# Redesigning an antibody against a T9SS sorting domain

The target is a T9SS type A sorting domain-containing protein, possibly just one domain of it. The site spans several strands and neighboring loops, mixing hydrophobic side chains with charged and polar ones.

Target sequence: MPDIGADETDIISGIEPVSTTTIPNDYNLYQNYPNPFNPSTTIEFALPAPGFVTLSIFNILGEKVATLVSENLVAGNYKYHWNAKGMTSGVYLYKLEAGNNILVRKMILLR

Starting antibody Fv: VH: QVQLVQSGAEVKKPGSSVKVSCKASGYILFVIMSNWVRQAPGQGLEWIGQILPLIYAINYNAKFQGRVTITVDKSTTTAYMELSSLRSEDTAVYFCAGLLFDLEGYDNEYWGQGTTVTVSS VL: DIQMTQSPSSLSASVGDRVTITCKASQDIRNELAWYQQKPGKAPKFLIYYASNRTWGVPDRFSGSGSGTDFTLTISSLQPEDFATYFCQQRKGSPLTFGQGTKLEIK

Predicted structure:
Amino acid sequence: MPDIGADETDIISGIEPVSTTTIPNDYNLYQNYPNPFNPSTTIEFALPAPGFVTLSIFNILGEKVATLVSENLVAGNYKYHWNAKGMTSGVYLYKLEAGNNILVRKMILLR
Amino acid sequence: QVQLVQSGAEVKKPGSSVKVSCKASGYILFVIMSNWVRQAPGQGLEWIGQILPLIYAINYNAKFQGRVTITVDKSTTTAYMELSSLRSEDTAVYFCAGLLFDLEGYDNEYWGQGTTVTVSS
Amino acid sequence: DIQMTQSPSSLSASVGDRVTITCKASQDIRNELAWYQQKPGKAPKFLIYYASNRTWGVPDRFSGSGSGTDFTLTISSLQPEDFATYFCQQRKGSPLTFGQGTKLEIK
């Protein structure tokens, strides 16, 4: 089961939010926050349809340094946390592959 | 300072293709996302597509899907945009733009001078 | 596609004036908005990203604000070199789309 983030309102468990079933209209990859970050950041994306999804992180040399998602996901909005502990300051790229779509953004680690 | 230098103006017949080059100079290339934008005479700006070759990511505006190809030659730091099956409404100035970070944390975006493409019947 | 609508389409102002240009997105783009300046016959010049961050070399008389769907570019004390057309651009989703432009003429 994908981790779609635990930031929904906390009605059900006193700290967990009530989930809504809003289906996105298109594939989107959002800017990470915080950005710049040290050492942790959150990456959000939207899927309009179910399918196999990867979310990977690359350094400026094009080397993959992390994989945050590699699984089948249902349509919906998703939130994933990345902790860049042990990584050097600099620019990193994160790439979402879903449904024959490739979306990429950059983020800045400032240690 | 970073410069993007584009190839010269072109006059084309309908149905032909054009390939515009965009050579980067004077910068350390480790992040360039090569974007392409056009501007028809007296009109606003229209995004064509982008490429990040280091991680094999290419995105096109669906309007141009099937007619546009964006490529990069890393050894010459040159990006290319080829538009096929040209029509009179493709008459425009075509710009390349490159996104660059520096260590001061600013986003910088540098634009080529533009390439005028005229498609005349 | 996310549509960007600028207002006004043109305006005239004098040196020293405070000028405000607005940009409205057809859907929530959070802060994923950039501003550009374009002078006749020239390429666009990148001014502001993330709605409010000036890029290197942009004078502090230029400021951007807003989030969600409503955004503003303000020039606090207009200078002769600020005569240009200004464009906003959303960067939330593909295709990246521009506003239609606002032509600023100096009296």

Numbering runs sequentially along each chain, and residues without a heavy-chain or light-chain label belong to the target. All structures and binding outcomes here come from computation, not measurement. Each design is compared with the parent sequence, the best one so far.

Design 1. Heavy-chain Asn59Tyr replaces a CDR-H2 residue that only grazes target Ile102 and Leu103. With this mutation, the parent sequence is predicted to remain the better binder. The variant cannot be placed reliably, so a poor fit for the bulky ring is only a guess.

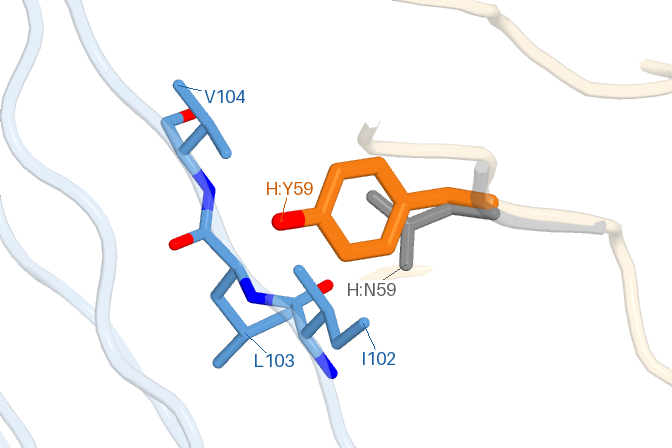
Heavy-chain Asn59Tyr, laid onto the parent's pose near Ile102, Leu103 and Val104, with the old side chain gray, the new one orange and target residues blue. These views use one predicted model apiece and draw its polar contacts as dashes; the text goes by what most predictions agree on, which may be fewer bonds.

Design 2. Heavy-chain Leu99Gln and Phe101Val change CDR-H3, where both old residues lie against target Lys106 and the phenylalanine also meets Val91. Predicted binding is about unchanged. The glutamine hydrogen-bonds to Lys106 while the valine just brushes Val91, so a polar contact may offset lost packing.

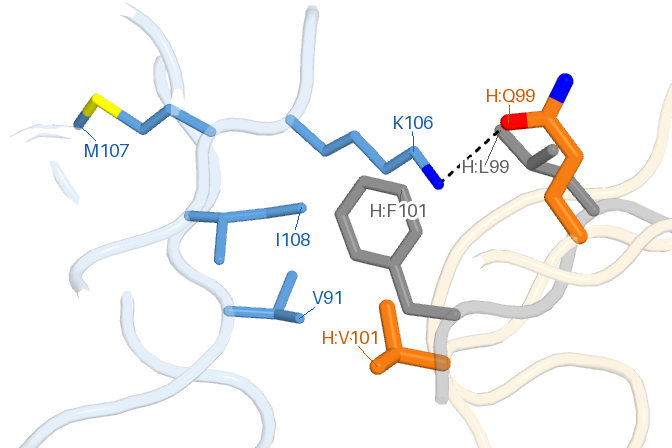
Heavy-chain Leu99Gln and Phe101Val with target Val91, Lys106 and Ile108.

Design 3. Heavy-chain Leu52Asp alters a contact with target Val104, and light-chain Tyr50His replaces a ring that touches and hydrogen-bonds to Gln31. So edited, the antibody is expected to bind less strongly. No dependable pose emerges. Charge beside a hydrophobic valine could be costly, but either mutation may be responsible.

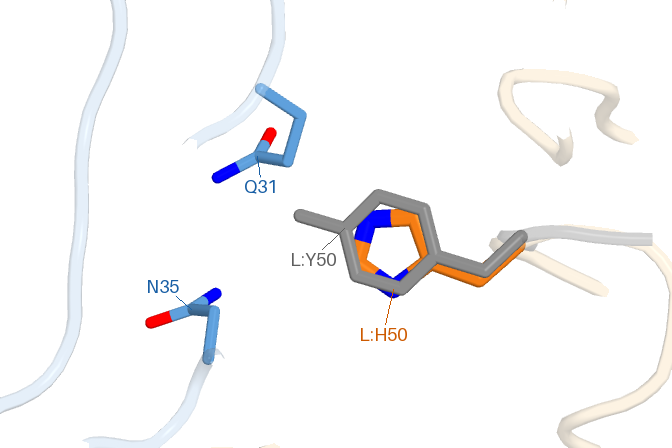
Light-chain Tyr50His, laid onto the parent's pose beside target Gln31 and Asn35.

Design 4. Heavy-chain Asn59Leu, at the edge of target Ile102 and Leu103, comes with light-chain Tyr50Val, at the Gln31 contact. The parent sequence keeps the advantage in predicted binding. The pose is again uncertain, leaving no contacts to explain why, though both mutations remove hydrogen-bonding groups.

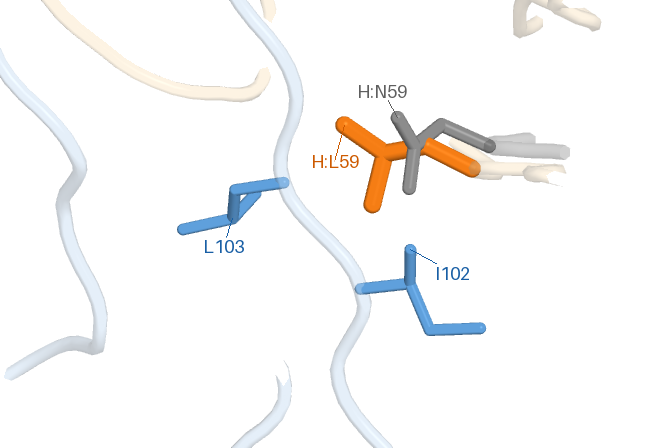
Heavy-chain Asn59Leu near target Ile102 and Leu103.

Design 5. Heavy-chain Ile55Phe changes a residue nestled among target Phe58, Leu93, Lys95 and Val104, whose backbone hydrogen-bonds to Lys95. Light-chain Lys92Tyr replaces one that rests on Tyr30 and bonds through its backbone to Arg105. Predicted binding improves, and this becomes the parent sequence. Both rings keep their packing partners, though the backbone bonds drop out. Heavy-chain Leu54 now reaches Gly62, and heavy-chain Ala57 reaches Ile102. Aromatics plausibly cover these surfaces more fully.

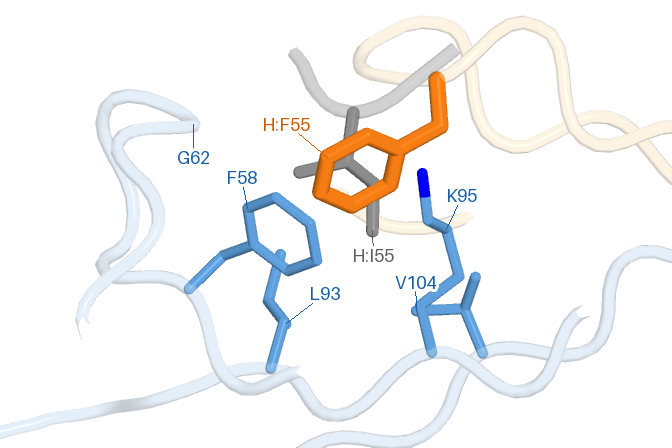
Heavy-chain Ile55Phe among target Phe58, Leu93, Lys95 and Val104.

Design 6. Heavy-chain Phe101His swaps a ring now touching target Ile60, Val91 and Lys106, while light-chain Glu32Leu replaces a salt-bridge partner of Arg105. This antibody is predicted to bind far less strongly and has no trustworthy pose. Losing the charge pair, putting a polar ring on hydrophobic surface, or both could be the cause.

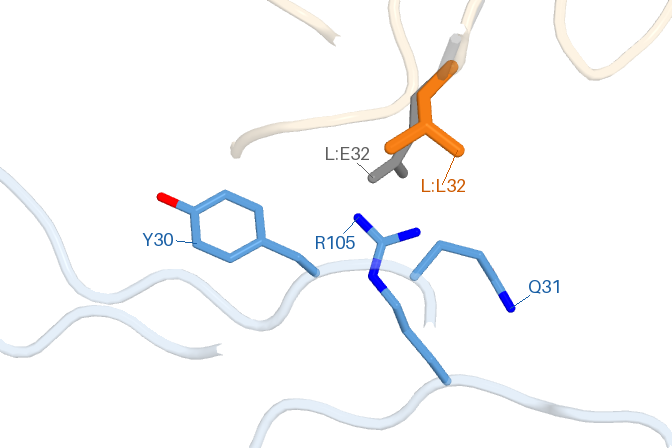
Light-chain Glu32Leu, laid onto the parent's pose near target Tyr30, Gln31 and Arg105.

Design 7. Heavy-chain Leu52Val shortens the residue on target Val104, and light-chain Ser94Tyr enlarges a CDR-L3 residue with no consistent contact. Together they are predicted to outperform the parent sequence by a wide margin, and both carry forward. The valine still meets Val104, the tyrosine reaches Leu103, and light-chain Tyr50 gains a hydrogen bond to Asn35. Newly covered hydrophobic surface is a plausible reason, though neither mutation is tested alone.

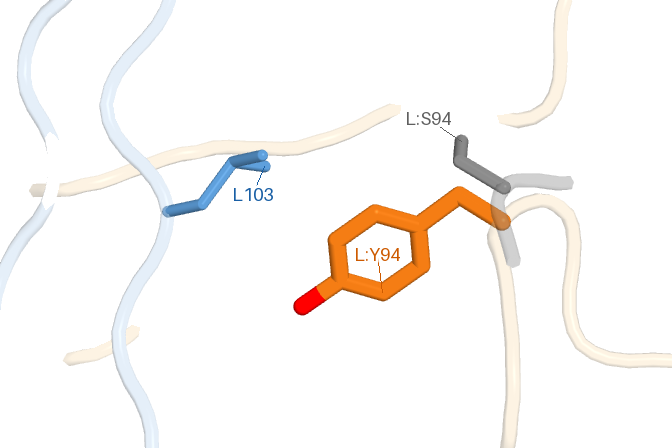
Light-chain Ser94Tyr beside target Leu103.

Design 8. Heavy-chain Phe101Tyr adds a hydroxyl to the ring on target Ile60, and light-chain Tyr50Trp replaces a hydrogen-bond partner of Asn35. Computed binding is about level with the parent sequence, which stays. The new tyrosine touches Ile60 and Val91, and the tryptophan lies against Gln31 and Asn35, perhaps trading the hydrogen bond for packing of similar value.

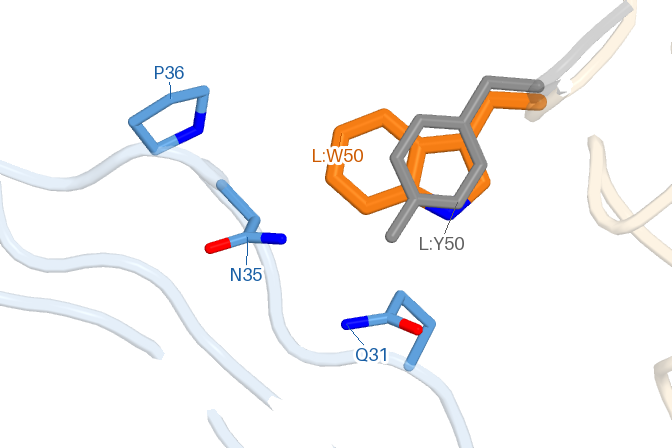
Light-chain Tyr50Trp with target Gln31, Asn35 and Pro36.

Design 9. Heavy-chain Phe55Gln changes the ring amid target Phe58, Leu93, Lys95 and Val104. Light-chain Tyr92Trp enlarges the residue on Tyr30, whose backbone now bonds to Arg105. The antibody is expected to bind about as strongly as before, so neither is kept. The glutamine loses Leu93 but hydrogen-bonds to Lys95, while the tryptophan adds Tyr33, Glu44 and a backbone bond with Gln31. A gain at one position may mask a loss at the other.

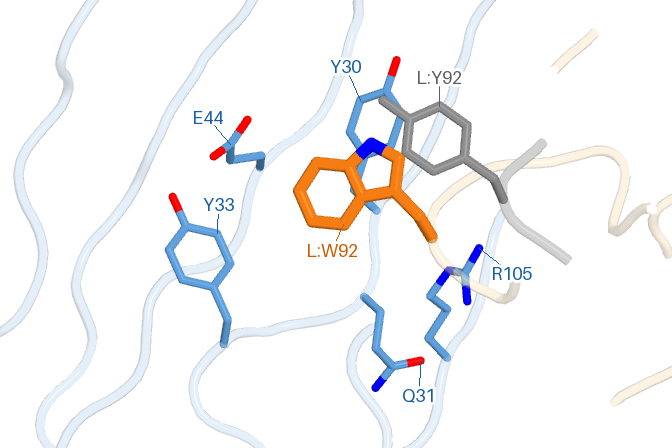
Light-chain Tyr92Trp among target Tyr30, Gln31, Tyr33, Glu44 and Arg105.

Design 10. Heavy-chain Asp107Phe replaces the acid paired with target Lys106, and light-chain Tyr92Ile replaces the ring contacting Tyr30 and, through its backbone, Arg105. The parent sequence is predicted to be the better binder. The isoleucine keeps both contacts, whereas the phenylalanine meets Val91 instead of Lys106. The missing salt bridge is a likely cost, though the lost ring may matter too.

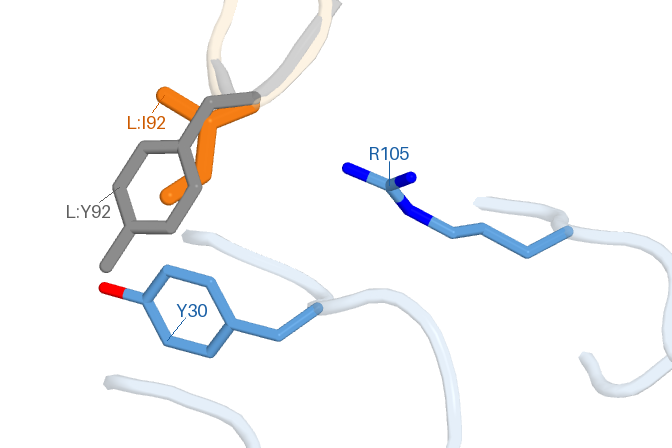
Light-chain Tyr92Ile with target Tyr30 and Arg105.

Design 11. Heavy-chain Phe101Tyr, at the target Ile60 contact, is now paired with light-chain Tyr50Asn, at the Asn35 hydrogen bond. Predicted binding hardly moves, and the parent sequence stays. The tyrosine shifts to Val91 and the asparagine finds no lasting partner, suggesting that the Asn35 bond is dispensable here.

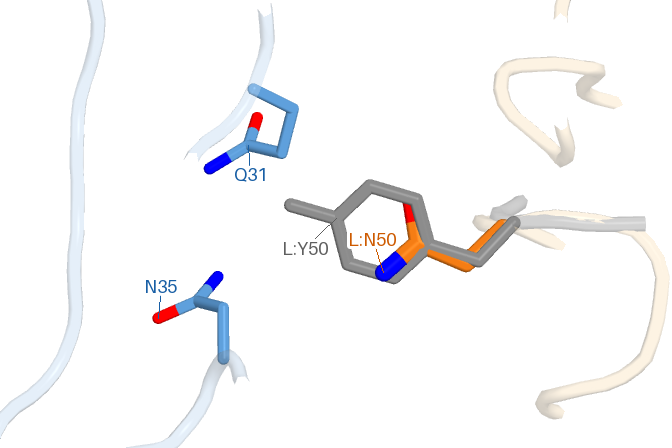
Light-chain Tyr50Asn near target Gln31 and Asn35.

Design 12. Heavy-chain Phe55Ile restores the starting residue against target Phe58, Leu93, Lys95 and Val104. The antibody is expected to bind less strongly. Isoleucine keeps those neighbors and adds Gly62, but heavy-chain Leu54 and Ala57 lose their contacts with Gly62 and Ile102. This lone mutation shows that the model prefers phenylalanine, perhaps because it seats the whole loop better.

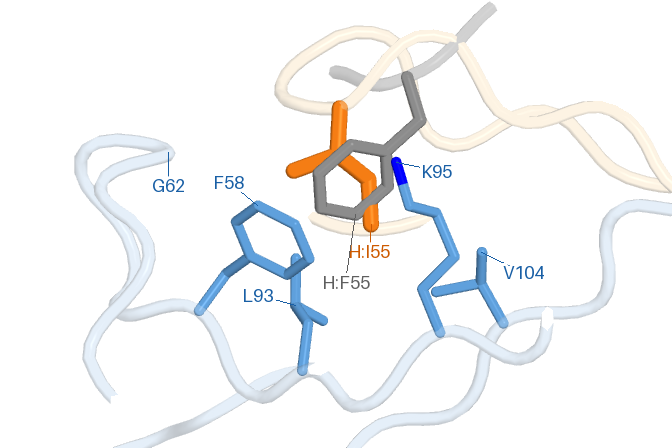
Heavy-chain Phe55Ile among target Phe58, Gly62, Leu93, Lys95 and Val104.

Design 13. Heavy-chain Phe101Leu replaces the ring resting on target Ile60 with a smaller hydrophobic side chain. It is predicted to outperform the parent sequence and takes its place. The leucine only skims Ile60, so the contacts do not explain the gain.

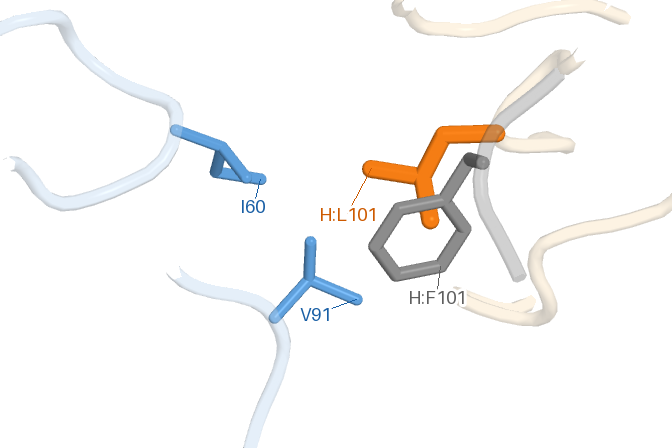
Heavy-chain Phe101Leu near target Ile60 and Val91.

Design 14. Heavy-chain Phe55Tyr adds a hydroxyl amid target Phe58, Leu93, Lys95 and Val104, and heavy-chain Asp107Lys reverses the charge paired with Lys106. Predicted binding weakens sharply. The tyrosine keeps the same neighbors, while the new lysine touches Val91 and the salt bridge disappears. Repulsion from Lys106 seems likely, although burying the hydroxyl could also hurt.

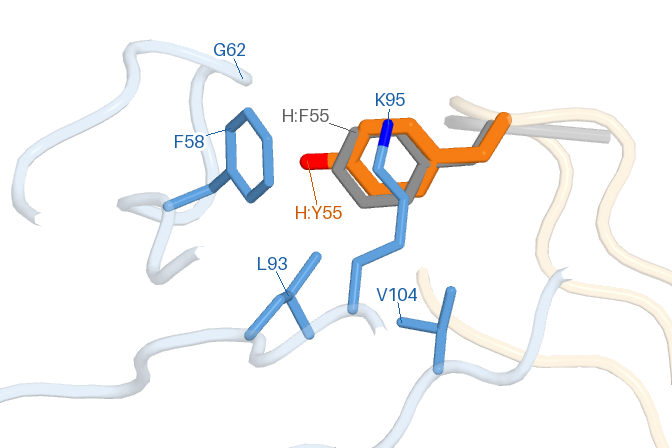
Heavy-chain Phe55Tyr among target Phe58, Leu93, Lys95 and Val104.

Design 15. Heavy-chain Asn59Gln and Leu99Met lengthen residues lying against target Leu103 and Lys106, respectively. The antibody is expected to bind about equally well, so the parent sequence stands. Both contacts persist, and the glutamine adds a hydrogen bond to Ile102's backbone. Heavy-chain Met33 loses Arg105 and Lys106, which may cancel any benefit.

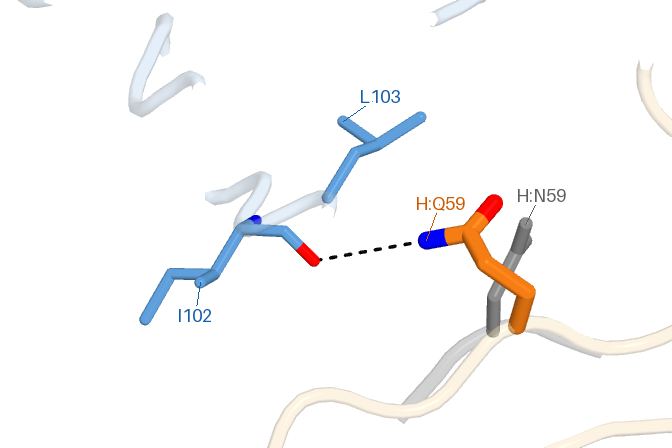
Heavy-chain Asn59Gln beside target Ile102 and Leu103.

Design 16. Heavy-chain Val52Ser changes the contact with target Val104. Light-chain Tyr92Phe alters the ring on Tyr30, a residue that now hydrogen-bonds to Glu44 and, through its backbone, to Gln31 and Arg105. The parent sequence is predicted to be much the better binder. Serine still touches Val104, but phenylalanine loses the Glu44 and Gln31 bonds. The missing hydroxyl and poorer hydrophobic cover of Val104 could both contribute.

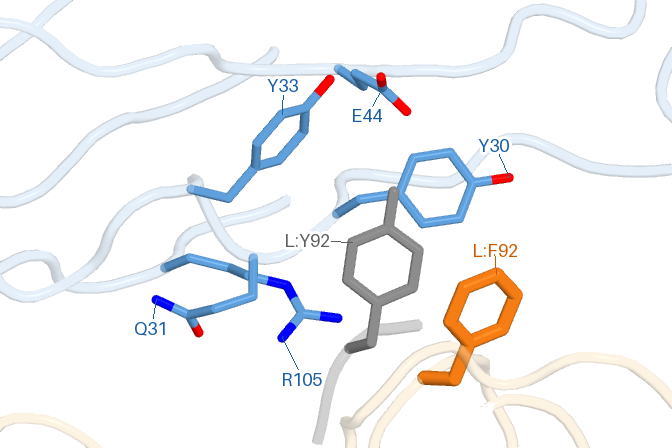
Light-chain Tyr92Phe among target Tyr30, Gln31, Glu44 and Arg105.

Design 17. Heavy-chain Met33Glu replaces a CDR-H1 residue lying along target Arg105 and Lys106, and light-chain Arg91Asn changes one whose backbone bonds to Arg105. Computed binding is essentially unchanged, and neither is kept. The glutamate finds no stable partner despite the nearby positive charges. The asparagine retains the backbone bond and adds another to Arg105, possibly compensating.

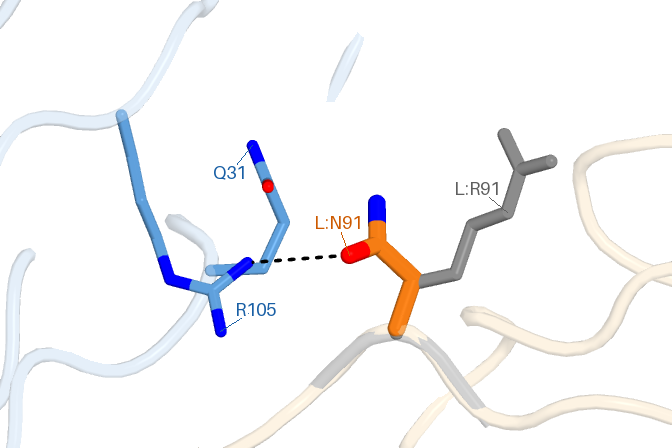
Light-chain Arg91Asn near target Gln31 and Arg105.

The best overall is design 13, carrying heavy-chain Leu52Val, Ile55Phe and Phe101Leu with light-chain Lys92Tyr and Ser94Tyr. Its interface is modelled confidently, and it is predicted to bind far better than the starting antibody.

Final sequence: VH: QVQLVQSGAEVKKPGSSVKVSCKASGYILFVIMSNWVRQAPGQGLEWIGQIVPLFYAINYNAKFQGRVTITVDKSTTTAYMELSSLRSEDTAVYFCAGLLLDLEGYDNEYWGQGTTVTVSS VL: DIQMTQSPSSLSASVGDRVTITCKASQDIRNELAWYQQKPGKAPKFLIYYASNRTWGVPDRFSGSGSGTDFTLTISSLQPEDFATYFCQQRYGYPLTFGQGTKLEIK

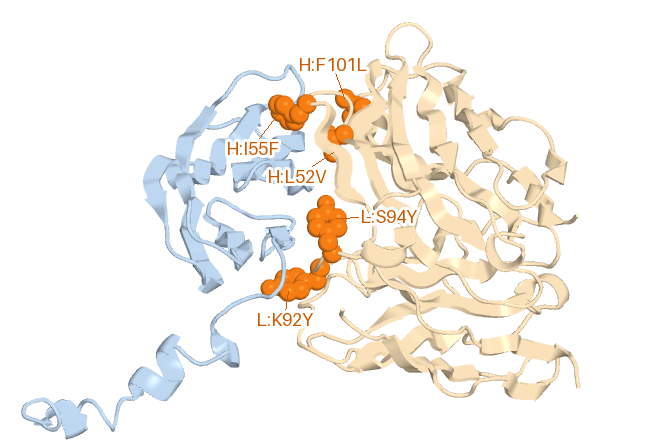
The final complex, with the target pale blue, the antibody pale orange and side chains that differ from the start as orange spheres.

What does this target want? The predictions favor hydrophobic cover for the patch around its Phe58, Leu93 and Val104, with phenylalanine at heavy-chain 55 and a compact nonpolar residue such as valine at heavy-chain 52. They also favor tyrosine at light-chain 92, where it can meet Tyr30 and hydrogen-bond to Glu44, tyrosine at light-chain 94 along the Leu103 to Arg105 strand, and an acid at heavy-chain 107 facing Lys106. Leucine beats phenylalanine at heavy-chain 101, while heavy-chain 99 and light-chain 50 appear more forgiving.

The predictions argue against tyrosine at heavy-chain 59. They also discourage polar residues at heavy-chain 52 and removing the acids at heavy-chain 107 or light-chain 32, although those warnings rest on paired mutations.